# Reading mutations in a nanobody against a Neisseria weixii protein

The target is a factor H binding protein-like C-terminal domain-containing protein from Neisseria weixii, possibly just one domain of it. The binder is a 113-residue nanobody.

Target sequence: MVTAPGFKENLDAEDVSFDTVRGYATQNLPSGGKFNYVGEALSQDQTGRLNYTVDFAAKTGSGFISDIAGGISLNEGRIGAMSHTNPDNTSISGYGISSTAHSNNGLSSTYKLGFFGPEADEIVGVVTSDHGDVGFGGKKQ

Starting nanobody: QVQLVESGGGLVQPGRSLRLSCAASGYTISTDVTAWYRQAPGKQRELVASIFSSGIILYADSVKGRFTISRDNGKNTVYLQMNSLKPEDTAVYYCNVRPRNYWGQGTQVTVSS

Residues are numbered sequentially along each chain, with no antibody numbering scheme. Every structure and outcome here comes from computation rather than measurement.

The target site combines a loop containing D15, V16 and F18 with strands that offer nonpolar surface (L42, F116, V124, V126, G135 to G137) and charges (E40, E122, K139). The starting nanobody lays CDR2 across the loop and strands, while CDR3 reaches target E40. It is the first working design, and each mutant is built on and compared with the working design of the moment.

## 1. R98M

Problem: Is R98M, in CDR3, likely to strengthen binding?

Solution: No, it is probably neutral. Binder R98 forms a salt bridge with target E40 and packs against E40 and T47. Methionine gives up the charge and, in a shifted pose, lies against target L42 and T47. New nonpolar contact may compensate for the lost salt bridge. The working design keeps R98.

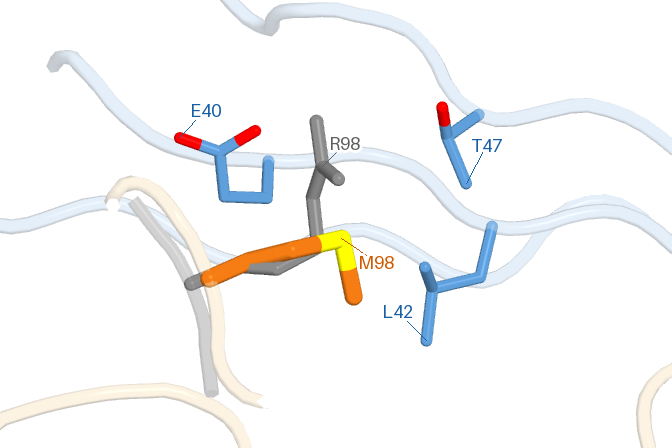
R98M beside target E40, L42 and T47, with the old side chain gray, the new one orange and target residues blue. The close-ups each come from a single predicted structure, whose polar contacts are dashed; a bond that most other predictions lack is treated as absent in the text.

## 2. P99Y

Problem: Rank P99Y, in CDR3, against the working design: which is predicted to bind more strongly?

Solution: The working design. Binder P99 rests against target E40, whereas the tyrosine mutant cannot be placed on the target with confidence. Proline restricts the backbone and may hold CDR3 in a useful shape, though that is an inference. P99 stays.

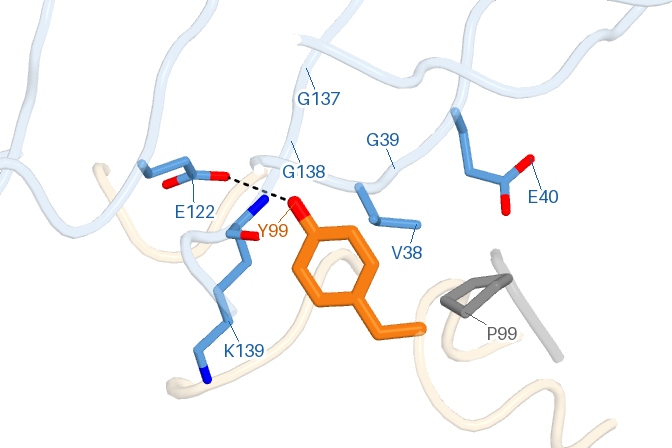
P99Y with nearby target residues, including E40, E122 and K139.

## 3. F52I+I57T

Problem: After F52I+I57T, both in CDR2, is the binder expected to hold the target more or less tightly?

Solution: Less tightly, it seems. Binder F52 covers target F136 and G137, and I57 makes a backbone-to-backbone hydrogen bond with target T20. The mutant has no reliable pose. A flat ring may suit the surface over a glycine better than branched isoleucine does, but the two mutations cannot be judged separately. Both are dropped.

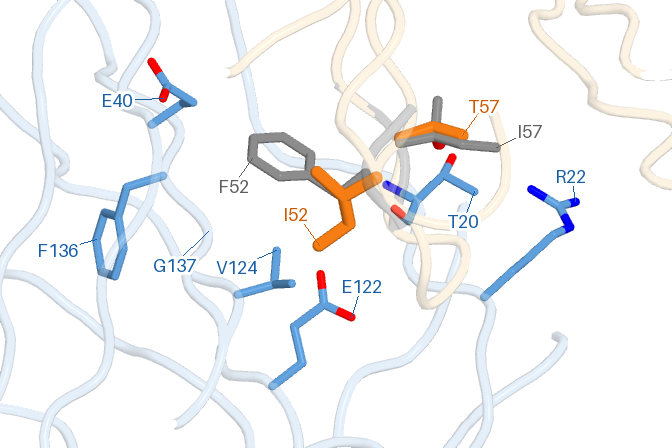
F52I+I57T laid onto the earlier design's pose, near target T20, V124, F136 and G137.

## 4. I57F

Problem: Is I57F, in CDR2, predicted to harm binding?

Solution: No, it looks neutral. The pose moves, the backbone bond to target T20 disappears, and the phenylalanine finds no consistent partner. Binder I56 loses target F18, while framework L47 gains target L42. These changes may roughly cancel, and the mutation is not kept.

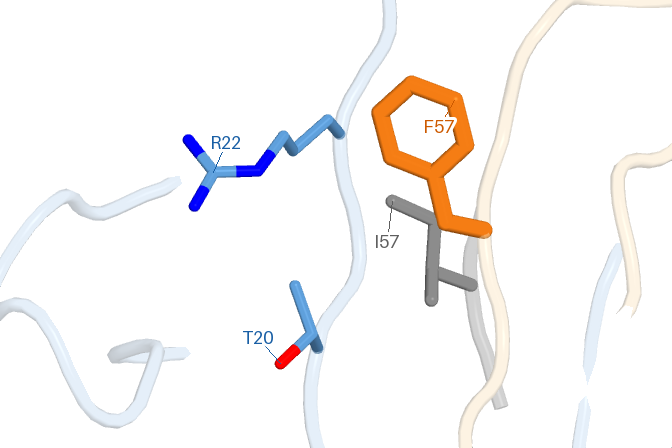
I57F near target T20 and R22.

## 5. S53H+I56V

Problem: Is S53H+I56V, both in CDR2, likely to strengthen binding?

Solution: Yes, likely. Binder S53 hydrogen-bonds to target E122; in the mutant's shifted pose, histidine instead packs against target K139. Binder I56 touches target F18, V21, F116 and V124, and the shorter valine retains all but V21. Histidine offers more surface and valine may fit more easily, but neither can be credited alone. This becomes the working design.

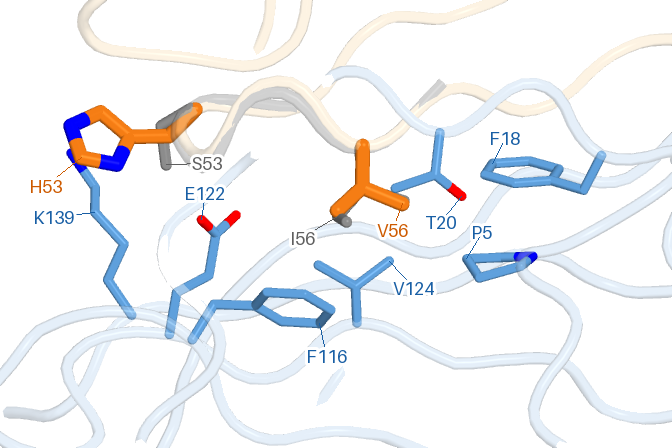
S53H+I56V among target residues including F18, F116, E122, V124 and K139.

## 6. I57A

Problem: Rank I57A, in CDR2, against the working design: which does the model expect to bind more strongly?

Solution: The mutant appears stronger. In the current pose, binder I57 only grazes target F18 through V21, and alanine just brushes S17, F18 and T20. Elsewhere, binder P99 gains contact with target E40. The local contacts do not explain the improvement, although together with I57F they suggest that bulk here adds nothing. I57A joins the working design.

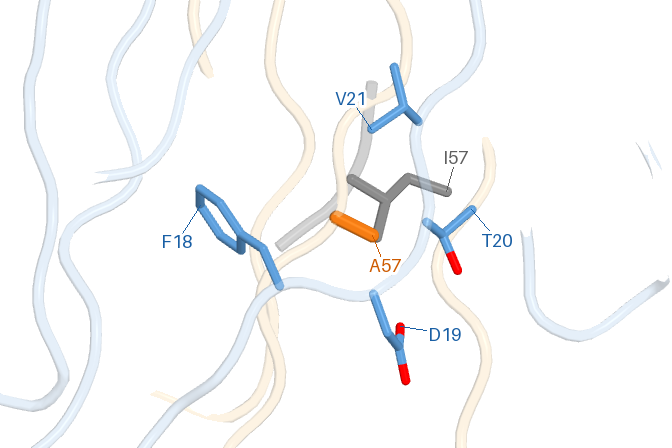
I57A beside target F18, D19, T20 and V21.

## 7. L58K

Problem: After L58K, in CDR2, is predicted binding tighter or looser?

Solution: Much looser. Binder L58 packs against target V16 and F18. Lysine leaves both, reaching target V126 and forming a salt bridge with D133, while the pose shifts and binder P99 loses target E40. The new salt bridge apparently cannot pay for taking a hydrophobic side chain away from hydrophobic partners. L58 stays.

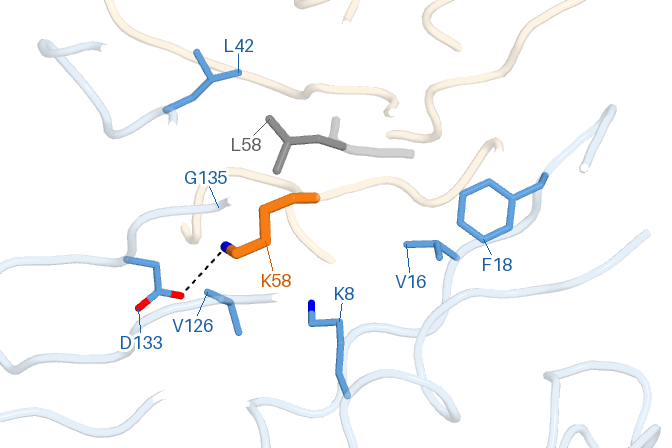
L58K with target residues including V16, F18, V126 and D133.

## 8. Y59W+P99S

Problem: Is Y59W+P99S, in CDR2 and CDR3 respectively, expected to be deleterious to binding?

Solution: Yes, it is predicted to be. Binder Y59 skims the target loop around D15 and S17, and the larger tryptophan also makes only glancing contact. Serine at 99 loosens the packing that proline has with target E40. The pose shifts, and binder R98 picks up target L42. Losing proline may be the cost, but either mutation could contribute. Neither is kept.

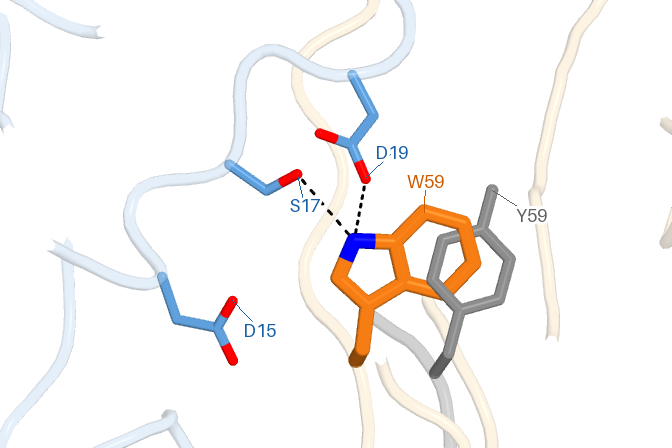
Y59W near target D15, S17 and D19.

## 9. T31W+P99Q

Problem: Is T31W+P99Q, in CDR1 and CDR3 respectively, likely to strengthen binding?

Solution: No, it probably weakens it. Binder T31 lightly touches target K139, and tryptophan finds no lasting contact. Glutamine at 99 only grazes target E40, which also loses binder V33 as the pose moves, although R98 gains target L42. Thinner packing around E40 may matter, but the blame cannot be divided. The working design is unchanged.

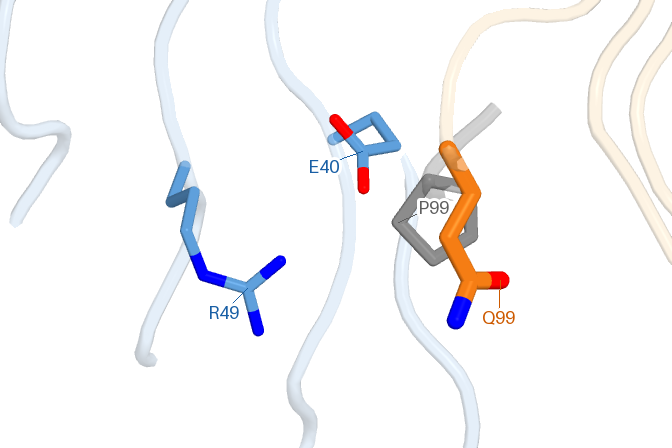
P99Q near target E40 and R49.

## 10. F52Y

Problem: Rank F52Y, in CDR2, against the working design: which is predicted to bind more strongly?

Solution: The mutant, by a wide margin. Tyrosine retains the ring's contact with target F136 and G137 and adds V124, although binder P99 eases away from target E40. Keeping the flat ring while extending its reach plausibly covers the strands better. No hydrogen bond from the new hydroxyl is evident, so the size of the gain is only partly explained. F52Y enters the working design.

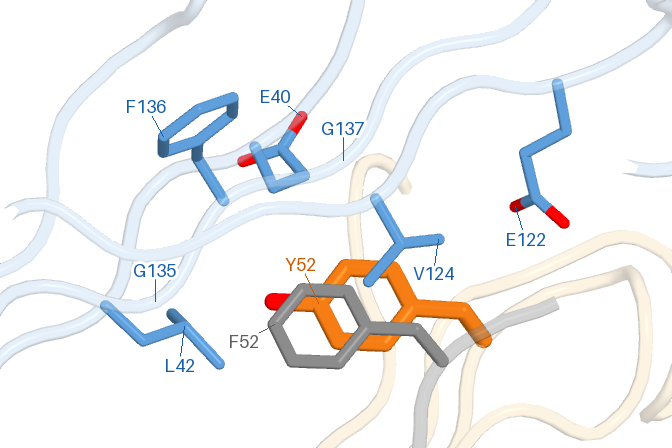
F52Y with target residues including E122, V124, F136 and G137.

## 11. L58I+P99K

Problem: After L58I+P99K, in CDR2 and CDR3 respectively, is the binder expected to hold the target more or less tightly?

Solution: Far less tightly, it seems. Binder L58 now spans target V16 and F18 in the loop and V124, V126 and G135 in the strands. Isoleucine keeps only the strand contacts. Lysine at 99, like the proline it replaces, scarcely reaches target E40.

In the shifted pose, binder R98 gains target L42, but framework D61 loses its packing and backbone bond with target D15 and approaches the similarly charged D133. Release of the target loop may explain the loss, without showing which mutation causes it. Both are discarded.

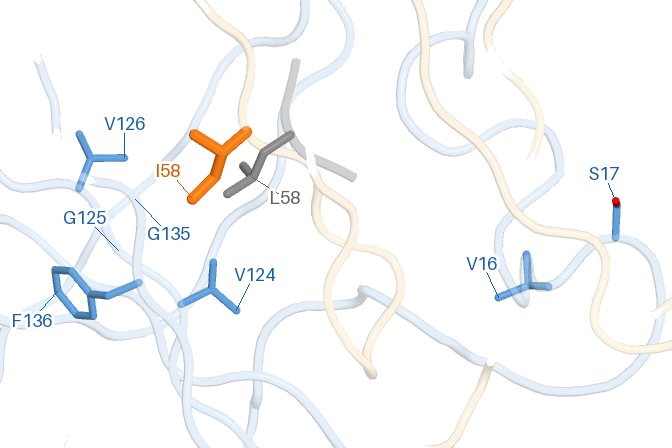
L58I among target residues including V16, V124, V126 and G135.

## 12. H53S+R98P

Problem: Is H53S+R98P, in CDR2 and CDR3 respectively, predicted to harm binding?

Solution: Yes, it looks deleterious. By now binder H53 hydrogen-bonds to target E122 through both backbone and side chain, and packs against E122 and K139. Serine retains only the backbone bond. Proline at 98 trades arginine's contacts with target E40 and T47 for L42.

The pose shifts: binder T31 gains a backbone bond to target K139 and P99 packs against E40, but binder L58 leaves target V16 and D61 loses its bond to D15. Either mutation could be responsible, and neither is carried forward.

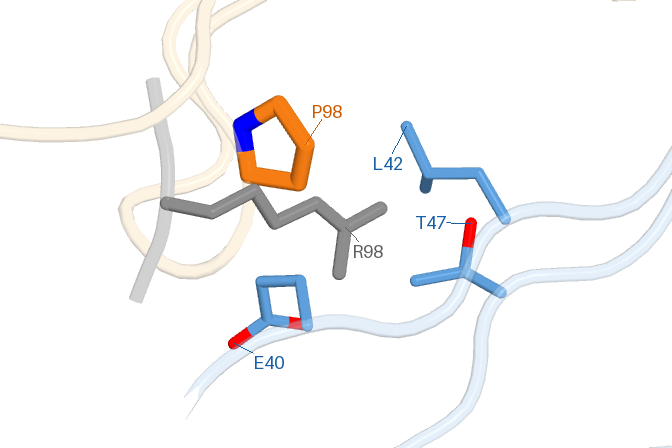
R98P, from the double mutant, beside target E40, L42 and T47.

## 13. P99K

Problem: Is P99K alone, in CDR3, likely to strengthen binding?

Solution: No, it probably weakens it greatly. Lysine might seem a natural partner for target E40, yet it hardly touches it and forms no salt bridge. The pose moves, separating binder L58 from target V16 and breaking the backbone bond between binder D61 and target D15. As with P99Y, this suggests that proline supports the wider arrangement of the binder.

P99K is also enough to account for the result of mutant 11, leaving the effect of L58I unresolved. P99 stays.

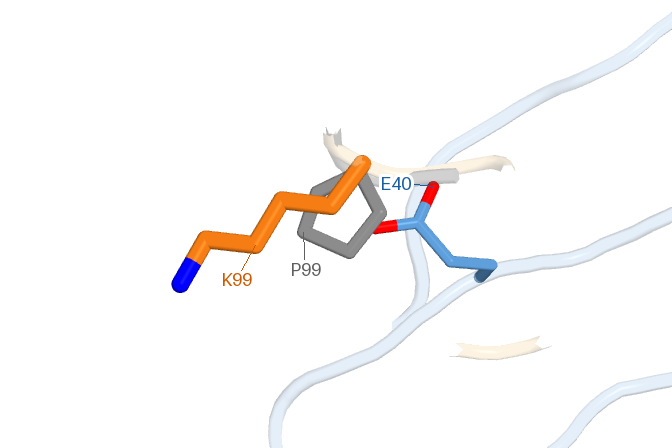
P99K near target E40.

## 14. R98P

Problem: Rank R98P alone, in CDR3, against the working design: which is expected to bind more strongly?

Solution: The working design. Proline again touches target L42 in place of E40 and T47. Binder T31 gains its bond to target K139 and P99 packs against E40, but framework L47 loses target S43. Arginine and methionine both reach T47, so proline may be too short, or may constrain the loop awkwardly. R98 stays.

Since R98P is harmful by itself in the model, mutant 12 does not establish that H53 is essential.

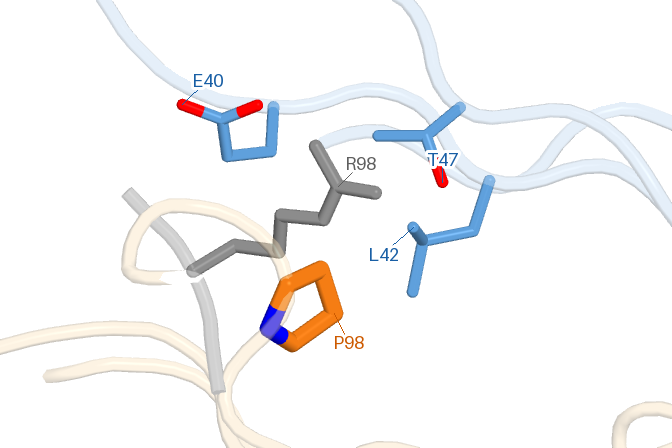
R98P beside target E40, L42 and T47.

## 15. V56F

Problem: After V56F, in CDR2, is modelled binding tighter or looser?

Solution: Looser, it seems. Phenylalanine meets the same target residues as valine, F116 and V124, but the pose shifts. With no new partner gained, the ring may simply be too bulky for a spot that accommodates valine and isoleucine. V56 is retained.

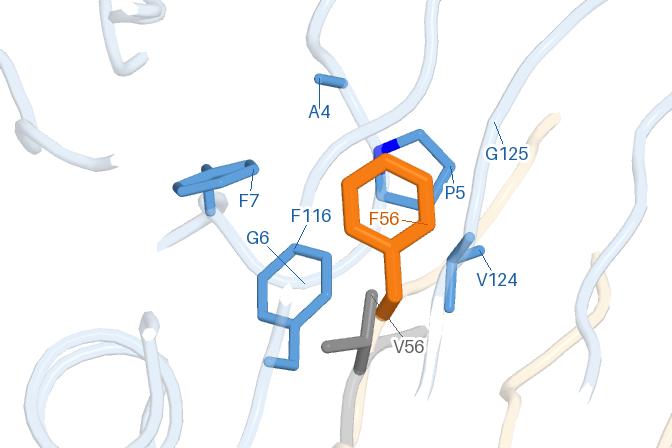
V56F with target residues including P5, F7, F116 and V124.

## 16. R98E

Problem: Is R98E, in CDR3, predicted to be deleterious to binding?

Solution: Yes, strongly so. Glutamate still lies against target E40 and T47, but now sets one negative charge beside another. Binder P99 gains packing with target E40, while L58 loses target V16 and D61 loses its backbone bond to D15. Because uncharged methionine was tolerated earlier, repulsion is a likelier cause than the mere absence of a positive charge. R98 remains.

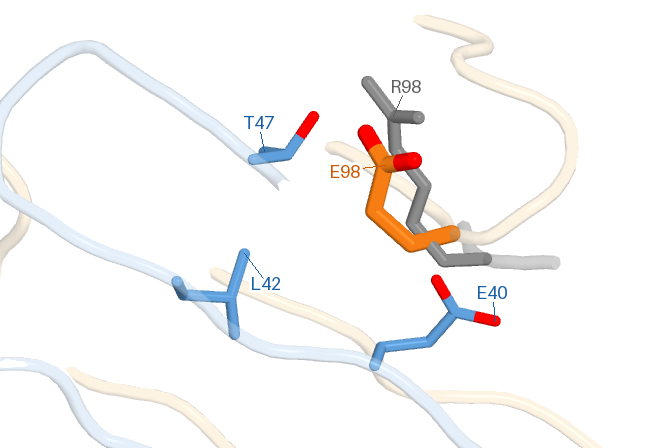
R98E beside target E40, L42 and T47.

## What this target wants from a binder

The best design is mutant 10, carrying F52Y+S53H+I56V+I57A. It is predicted to bind far more strongly than the starting nanobody, with a confidently modelled interface.

Final nanobody: QVQLVESGGGLVQPGRSLRLSCAASGYTISTDVTAWYRQAPGKQRELVASIYHSGVALYADSVKGRFTISRDNGKNTVYLQMNSLKPEDTAVYYCNVRPRNYWGQGTQVTVSS

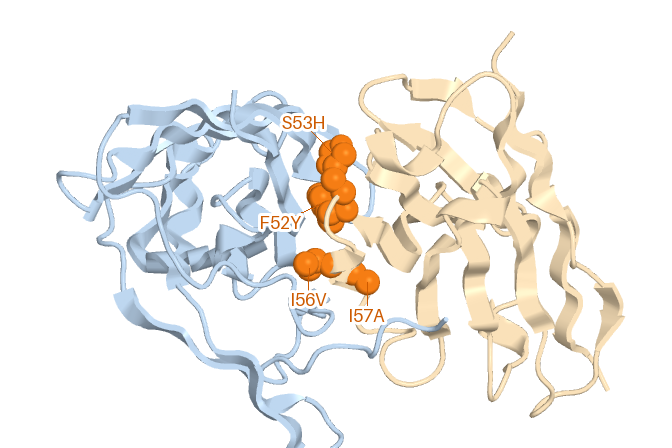
The whole final complex, with the target pale blue, the binder pale orange and the side chains that differ from the start as orange spheres.

The predictions favor an interface centered on CDR2. Binder position 52 suits tyrosine, lying over target V124, F136 and G137. Position 56 suits a compact hydrophobic side chain against target F116 and V124, and leucine at 58 bridges the target's loop and strands. Alanine is the preferred residue tried at 57. Binder H53 and S54 hydrogen-bond to target E122, although histidine's own contribution is not isolated.

In CDR3, the predictions favor a long, non-acidic side chain at 98, reaching target T47, and proline at 99 despite its light contact. The framework completes the modelled interface: binder E46 and L47 hydrogen-bond to target Q44, A60 packs against target E14, and D61 bonds through its backbone to target D15, despite their like charges.

The changes to avoid, by these predictions, are lysine at 58, a bulky ring at 56, glutamate or proline at 98, and replacing the proline at 99.